Side-chain substitutions in a minibinder against prefoldin subunit beta

The target is prefoldin subunit beta, with the sequence: MDNPNTQDIQALVQELQLARNQIQTVSTQINEISLTLESLSKQDKNRPVFRAVGNLLLEVDDRDELVNELSTSKETFESHLQRMVERENELRSQYDSVVSSME

The starting minibinder has the sequence: SEYLSKDEVVALLRRILRRAREQGDEEMTASAAAALRRVLEAPDDAEYLVPHIPTPNRKGEIAMSLIIMQL

Predicted complex (target, then binder):
């Protein structure tokens, strides 16, 4: 007989690894935004900041607008991270349930 | 993000400028040349933070953007 618990466990392990990789990626992005925001707050305002806009590299003239954009992006990624952690917890619970049913 | 010296930022901008010229992209050529001129005015010991961070684009989608910030 094919063992459906073995197939379920293999699928759950793959989904768990995907969830953990996504959490790591989003966490790294949040850290990058945080470092950039901190550096902007400390920068001498006479020093230039450039950003890619489409195909162009333009000097930023409104730093408060950039700070607001980065802060909004950070909030968005923090919301994504919370959802991903909740998904990982659900997958871990399903994994534990399947393993317990084999014993 | 990377911490780059002035020389490293100049090299990055010269590479961008060369590519833009090869592609015939006159707007990118002009913008890269202007950025390069501003960086060349900095002290020789200037340091830069160069992160790639997610930002919203015109369509409201999240895109990775290059930022070059003199420290």
């Amino acid at each position: 007989m094919d063992n459906p618990n073995t197939q379920d466990i293999q699928a759950l392990v793959q989904e768990l690894q995907l969830a953990r990789n996504q959490i790591q990626t989003v966490s790294t992005q949040i850290n990058e935004i945080s470092l950039t925001l901190e550096s902007l707050s400390k920068q001498d305002k006479n020093r230039p900041v450039f950003r890619a806009v489409g195909n162009l590299l333009l000097e930023v003239d409104d730093r408060d607008e950039l700070v607001n954009e980065l802060s909004t992006s950070k909030e968005t990624f923090e919301s994504h991270l919370q959802r991903m952690v909740e998904r990982e917890n659900e997958l871990r619970s399903q994994y534990d349930s399947v393993v317990s049913s084999m014993e | 993000s990377e911490y780059l010296s002035k020389d490293e930022v100049v090299a990055l901008l010269r590479r961008i400028l060369r590519r833009a010229r090869e592609q015939g992209d006159e707007e990118m050529t002009a913008s890269a040349a202007a950025a390069l001129r501003r960086v060349l005015e900095a002290p020789d010991d200037a340091e830069y933070l160069v992160p790639h961070i997610p930002t919203p684009n015109r369509k409201g989608e999240i895109a990775m953007s290059l930022i070059i910030m003199q420290l």

All structures and effects on binding described here are computed, and none has been tested by experiment.

The first mutant carries Ala35Phe in the binder's second helix, where alanine rests against target Phe50. For this binder, the substitution is predicted to hinder binding severely, so the starting design remains the incumbent, the best design so far. The new ring still meets Phe50, but binder Ile68 loses its packing there, although binder Thr55 gains a hydrogen bond to target Arg51. The larger side chain probably crowds an already filled space.

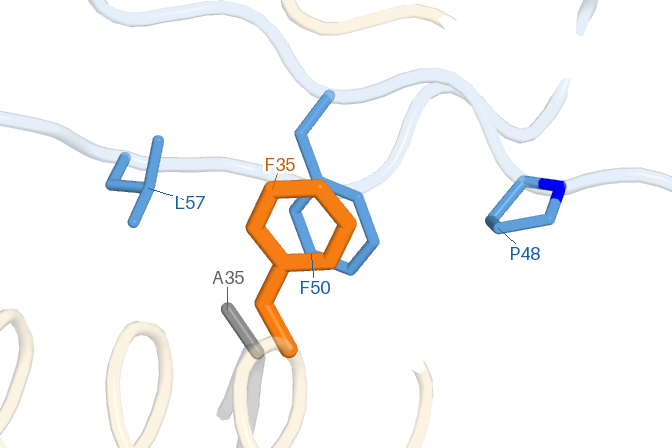
Ala35Phe, with the old side chain in gray, the new one in orange, and target Pro48, Phe50 and Leu57 in blue. Here and below, any dashes link polar atoms that lie close in one sampled model; the discussion ignores those that don't recur across predictions.

Ile53Val shortens a residue of the binder's second strand that touches target Glu32, Ile33, Thr36 and Leu70. This variant is predicted to engage the target more strongly than the incumbent, and replaces it. Valine keeps these contacts except Thr36. Elsewhere, binder Thr55 and Pro56 reach target Arg51 and Glu69, respectively, while some contacts with target Gln29 and Pro48 lapse. The smaller residue may let the strand settle better against the target's helices.

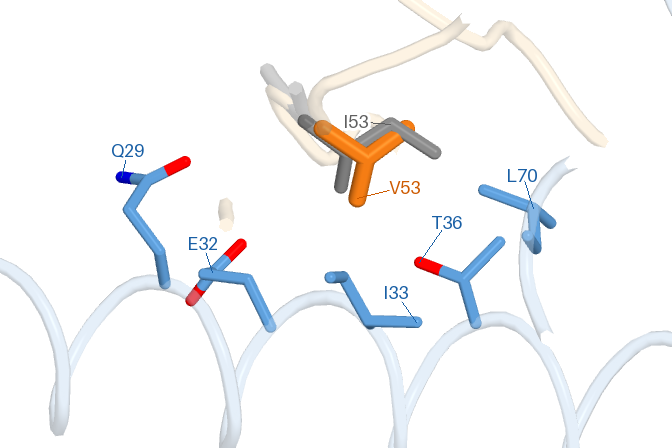
Ile53Val among target Gln29, Glu32, Ile33, Thr36 and Leu70.

On the same strand, Thr55Leu replaces the threonine that hydrogen-bonds to target Arg51. In the model, it likely favors complex formation, and it is carried forward with Val53. Leucine lies against target Arg51, Leu66, Glu69 and Leu70, and binder Arg58 now reaches target Val53. Burying this patch, which includes the carbon stems of charged side chains, plausibly outweighs the lost hydrogen bond.

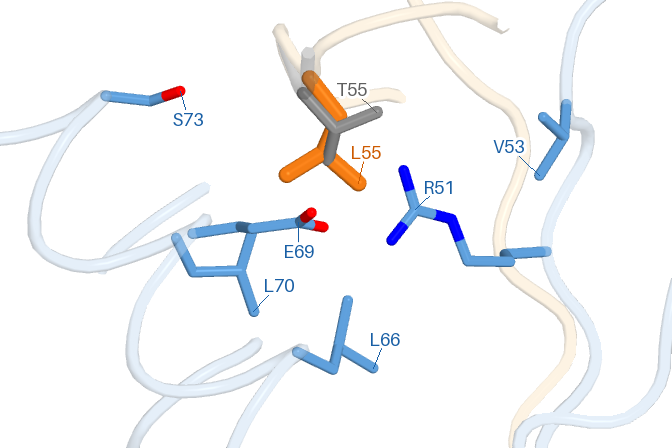
Thr55Leu with target Arg51, Leu66, Glu69 and Leu70.

Glu27Val alters a residue of the binder's second helix that only grazes target Leu56. Applied to the incumbent, it yields a binder predicted to be about equivalent, and is not kept. Valine makes fuller contact with Leu56, but binder Arg58 leaves target Val53, so small gains and losses may cancel.

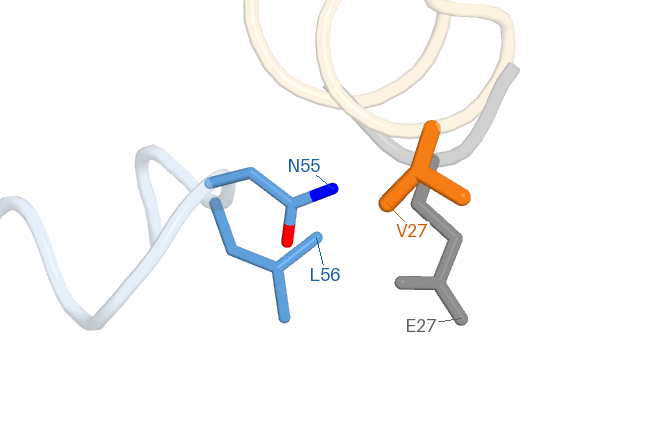
Glu27Val beside target Asn55 and Leu56.

The next mutant, His52Lys, changes a second-strand residue in marginal contact with target Glu32. For this binder, the substitution is predicted to be roughly binding-neutral, and histidine stays. Lysine is just as peripheral, and binder Ser1 loses a hydrogen bond to Glu32. No salt bridge forms, which may be why the added positive charge brings nothing.

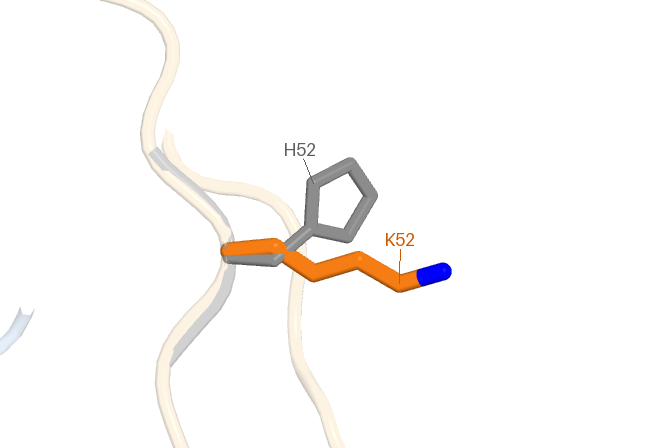
His52Lys, with no target residue near enough to be drawn.

Leu71Asp changes the binder's C-terminal residue, whose backbone hydrogen-bonds to target Arg47. The variant is predicted to engage the target far less strongly than the incumbent, and is set aside. It cannot be placed reliably on the target, so no contacts are available to explain the loss. An extra carboxylate beside the already charged chain terminus may be unfavorable, but this is conjecture.

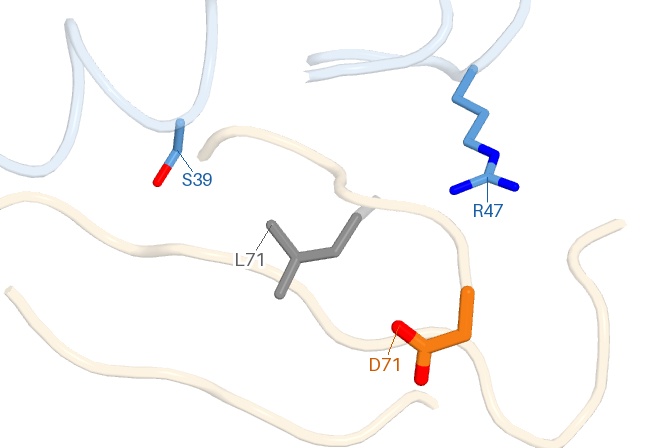
Leu71Asp superimposed on the incumbent's pose, with target Ser39 and Arg47.

Leu55Ala trims the binder side chain that spans target Arg51, Leu66, Glu69 and Leu70. The prediction is that it likely disfavors complex formation, so leucine is retained. Alanine only brushes Arg51, and binder Arg58 loses target Val53. Together with the threonine comparison, this suggests that the position needs enough nonpolar bulk to cover the patch.

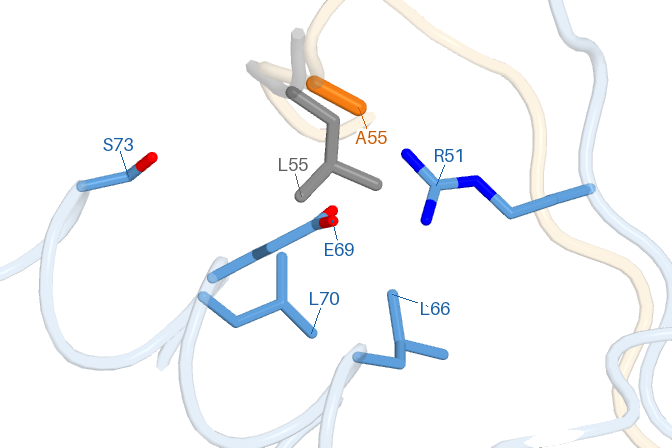
Leu55Ala facing target Arg51, Leu66, Glu69, Leu70 and Ser73.

Ala35Tyr returns to the binder alanine that sits against target Phe50. Applied to the incumbent, it yields a much looser binder in the prediction, and is discarded. Tyrosine touches Phe50, but binder Arg38, Val39 and Ile68 lose their packing against target Pro48, Phe50 and Leu57, respectively. Both aromatic substitutions thus disturb neighboring contacts, which points to a shortage of room.

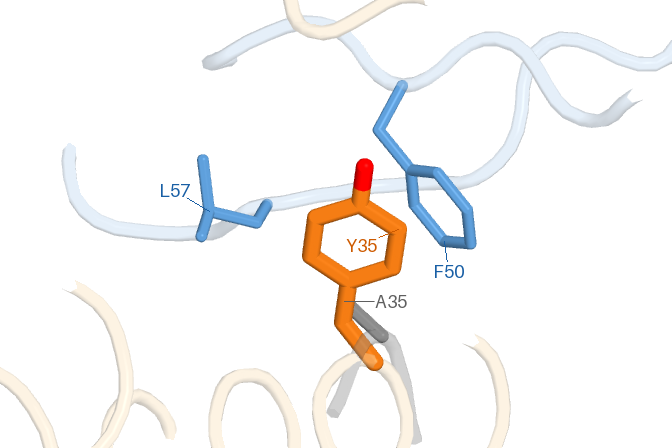
Ala35Tyr next to target Phe50 and Leu57.

Gln70Leu lies in the binder's third strand, where glutamine rests on target Arg47 and Pro48 and its backbone hydrogen-bonds to target Gln43 and Pro48. For this binder, the substitution is expected to hinder binding, and glutamine stays. Leucine preserves all of these interactions, so the contacts do not account for the decline.

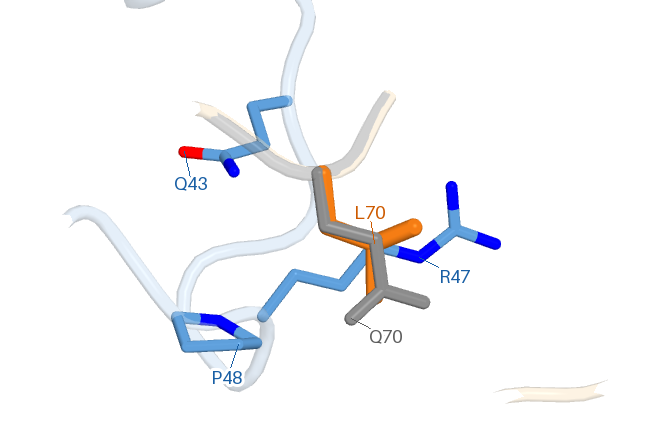
Gln70Leu with target Gln43, Arg47 and Pro48.

Pro51Thr replaces a proline in the binder's second strand that leans on target Thr36. This mutant is predicted to engage the target more strongly than the incumbent, and Thr51 joins Val53 and Leu55. Threonine hydrogen-bonds to Thr36, the backbone of binder His52 bonds to target Glu32, and binder Arg38 adds packing against target Glu59. The gain may reflect the new bonds or the exchange of proline for a residue better suited to a strand.

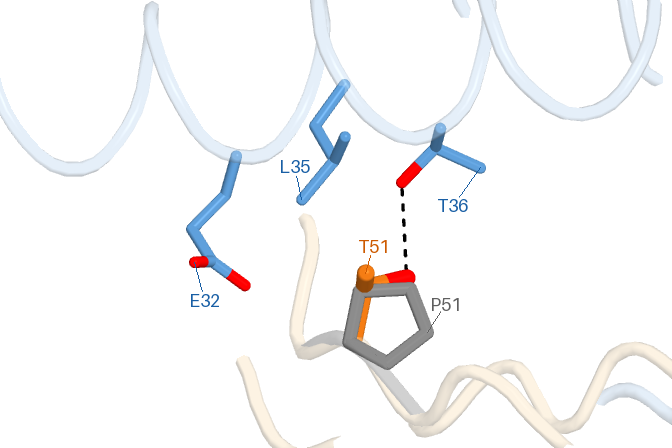
Pro51Thr beside target Glu32, Leu35 and Thr36.

In the binder's third strand, Met69Ile changes a residue lying against target Ser39, Leu40 and Gln43. As modeled, it likely leaves complex formation unaffected, and it is not adopted. Isoleucine keeps Leu40 and Gln43 and trades Ser39 for target Val49, apparently an even exchange between hydrophobic side chains of similar size.

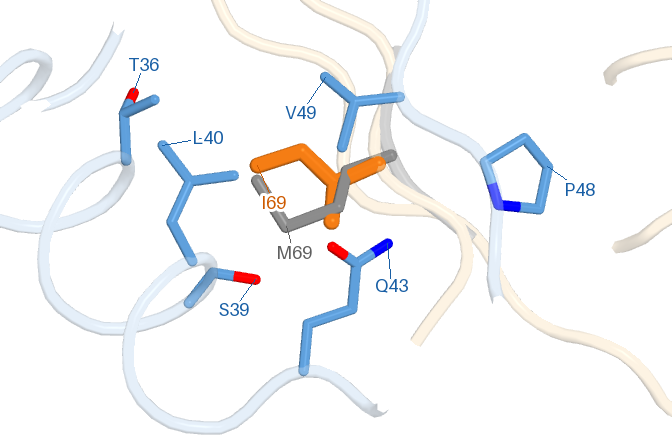
Met69Ile among target Ser39, Leu40, Gln43 and Val49.

Leu49Tyr enlarges a second-strand binder residue that contacts target Leu35. Applied to the incumbent, it yields a binder of about the same predicted strength, and leucine remains. Tyrosine keeps Leu35 and both touches and hydrogen-bonds to target Thr36, while binder Thr51 switches its bond from Thr36 to target Glu32 and binder Ser1 loses one to Glu32. The polar network seems rearranged without being strengthened.

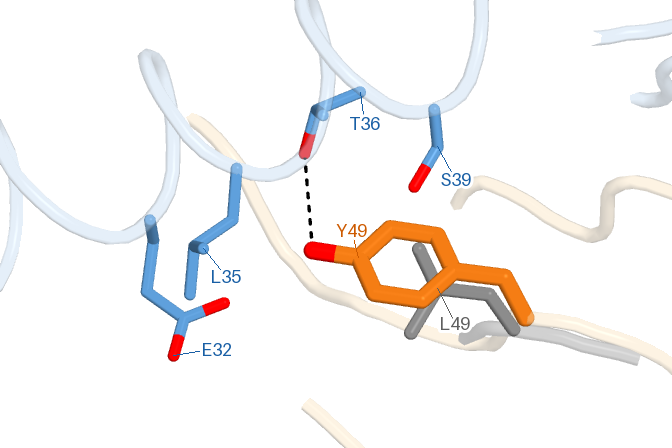
Leu49Tyr with target Glu32, Leu35, Thr36 and Ser39.

Tyr3Phe removes the hydroxyl from a residue of the binder's first strand that scarcely reaches target Leu35. For this binder, the change is computed to be essentially binding-neutral, and the incumbent stands. Phenylalanine has no persistent target contact, which probably explains the indifference, although binder Met28 and Arg58 gain contact with target Leu56.

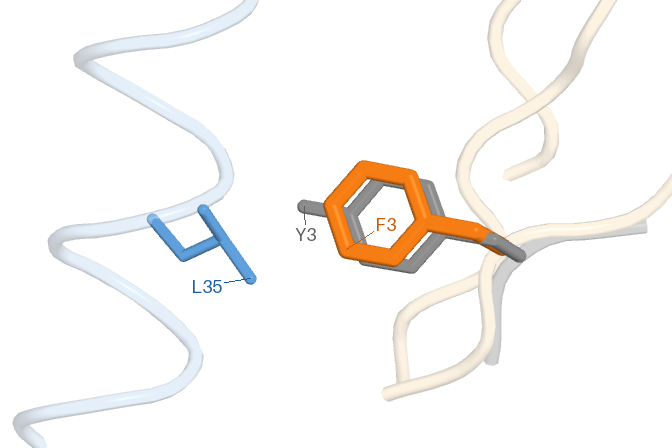
Tyr3Phe near target Leu35.

Gln70Glu puts a charge on the binder residue that contacts target Gln43, Arg47 and Pro48. The variant is predicted to engage the target about as strongly as the incumbent, and is not carried forward. Glutamate retains the packing and backbone bonds, though binder Ser31 loses its hydrogen bond to target Leu57. It forms no salt bridge with Arg47, and seems simply to stand in for glutamine as a polar residue of similar shape.

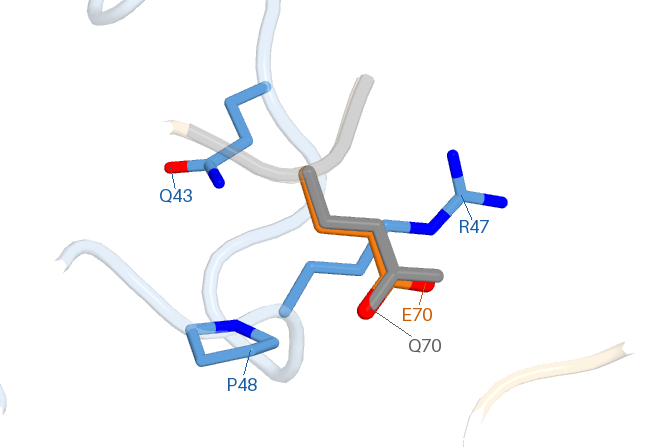
Gln70Glu beside target Gln43, Arg47 and Pro48.

Met28Leu affects the binder's second helix, where methionine now only skims target Asn55 and Leu56. According to the model, it likely has little effect on complex formation, and methionine is kept. Leucine sits more firmly on Leu56 with no change elsewhere. As with Glu27Val, closer contact with this target residue appears to add little.

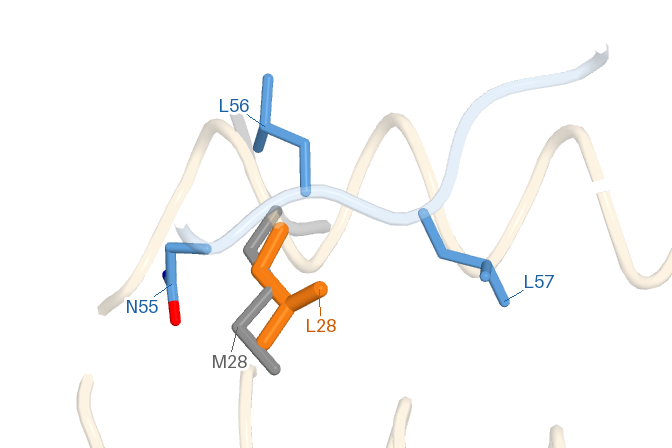
Met28Leu with target Asn55, Leu56 and Leu57.

Thr51Ile removes the binder hydroxyl at the position that hydrogen-bonds to target Thr36. Applied to the incumbent, it yields a binder predicted to be comparable, and threonine stays. Isoleucine rests against target Glu32 and Leu35, while binder Ser1 and His52 lose hydrogen bonds to Glu32. The bond to Thr36 therefore looks replaceable, and what both residues offer over proline may be a free backbone amide and a β-branched, strand-favoring side chain.

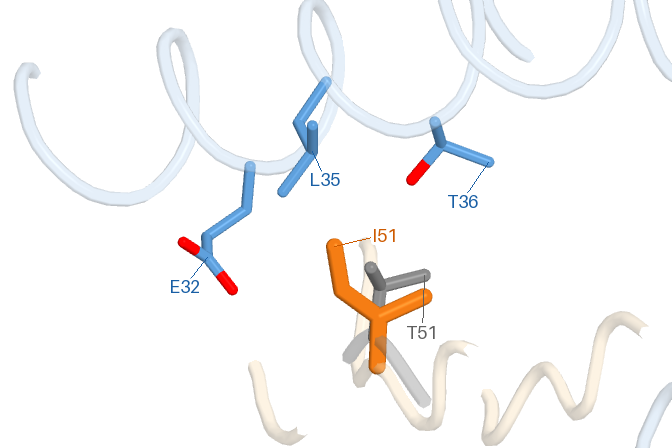
Thr51Ile facing target Glu32, Leu35 and Thr36.

Gln70Leu is now made in the Thr51 background, where the binder's glutamine still contacts target Gln43, Arg47 and Pro48. For this binder, it is predicted to hinder binding, and is again rejected. This time the pose shifts, and leucine is left with only a backbone hydrogen bond to Arg47. Binder Thr51 and Pro54 gain packing, but binder Ser31 and Leu55 part from target Leu56 and Arg51, respectively. Since glutamate is tolerated, the position may prefer a polar side chain.

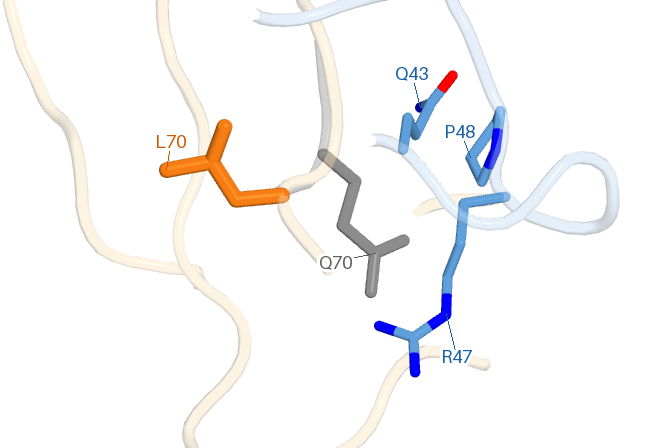
Gln70Leu shown against target Gln43, Arg47 and Pro48.

Tyr3Val removes the binder ring that lies at the fringe of target Leu35. The mutant is expected to engage the target about as strongly as the incumbent, which is retained. Like phenylalanine, valine finds no lasting partner on the target, suggesting that this position contributes little to the interface.

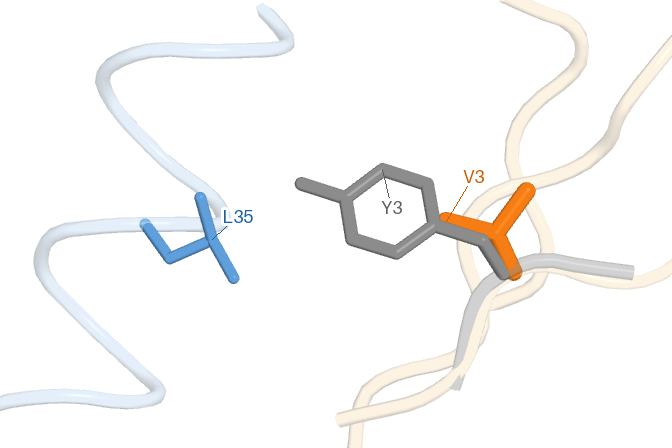
Tyr3Val near target Leu35.

The best design overall combines Pro51Thr, Ile53Val and Thr55Leu. It is predicted to bind far better than the starting design, and its interface is modeled with confidence.

Its sequence is: SEYLSKDEVVALLRRILRRAREQGDEEMTASAAAALRRVLEAPDDAEYLVTHVPLPNRKGEIAMSLIIMQL

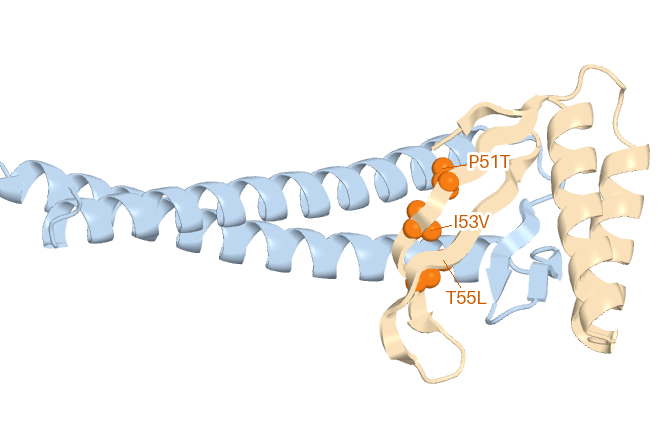
The final complex, with the target in pale blue, the binder in pale orange, and the side chains that differ from the start as orange spheres.

The predictions favor a binder that pairs with a target strand and covers the adjacent helices. Binder Leu66, Ile68 and Gln70 supply the pairing through backbone hydrogen bonds to target Ala52, Phe50 and Pro48. The binder's second helix adds Ala35 and Val39 against target Phe50, and a salt bridge from Arg38 to target Glu59. The modeled gains all arise in the binder's second strand. Position 55 favors a nonpolar side chain as large as leucine, reaching target Arg51, Glu69 and Leu70. Position 53 favors valine over isoleucine, and position 51 favors threonine over proline, with isoleucine serving about as well.

The predictions also favor keeping the binder's position 35 small and position 70 polar. They argue against aromatic rings at 35, alanine at 55, leucine at 70 and aspartate at 71. Binder positions 3, 27, 28, 49, 52 and 69 accept the substitutions tried with little change in predicted binding, even where new contacts appear.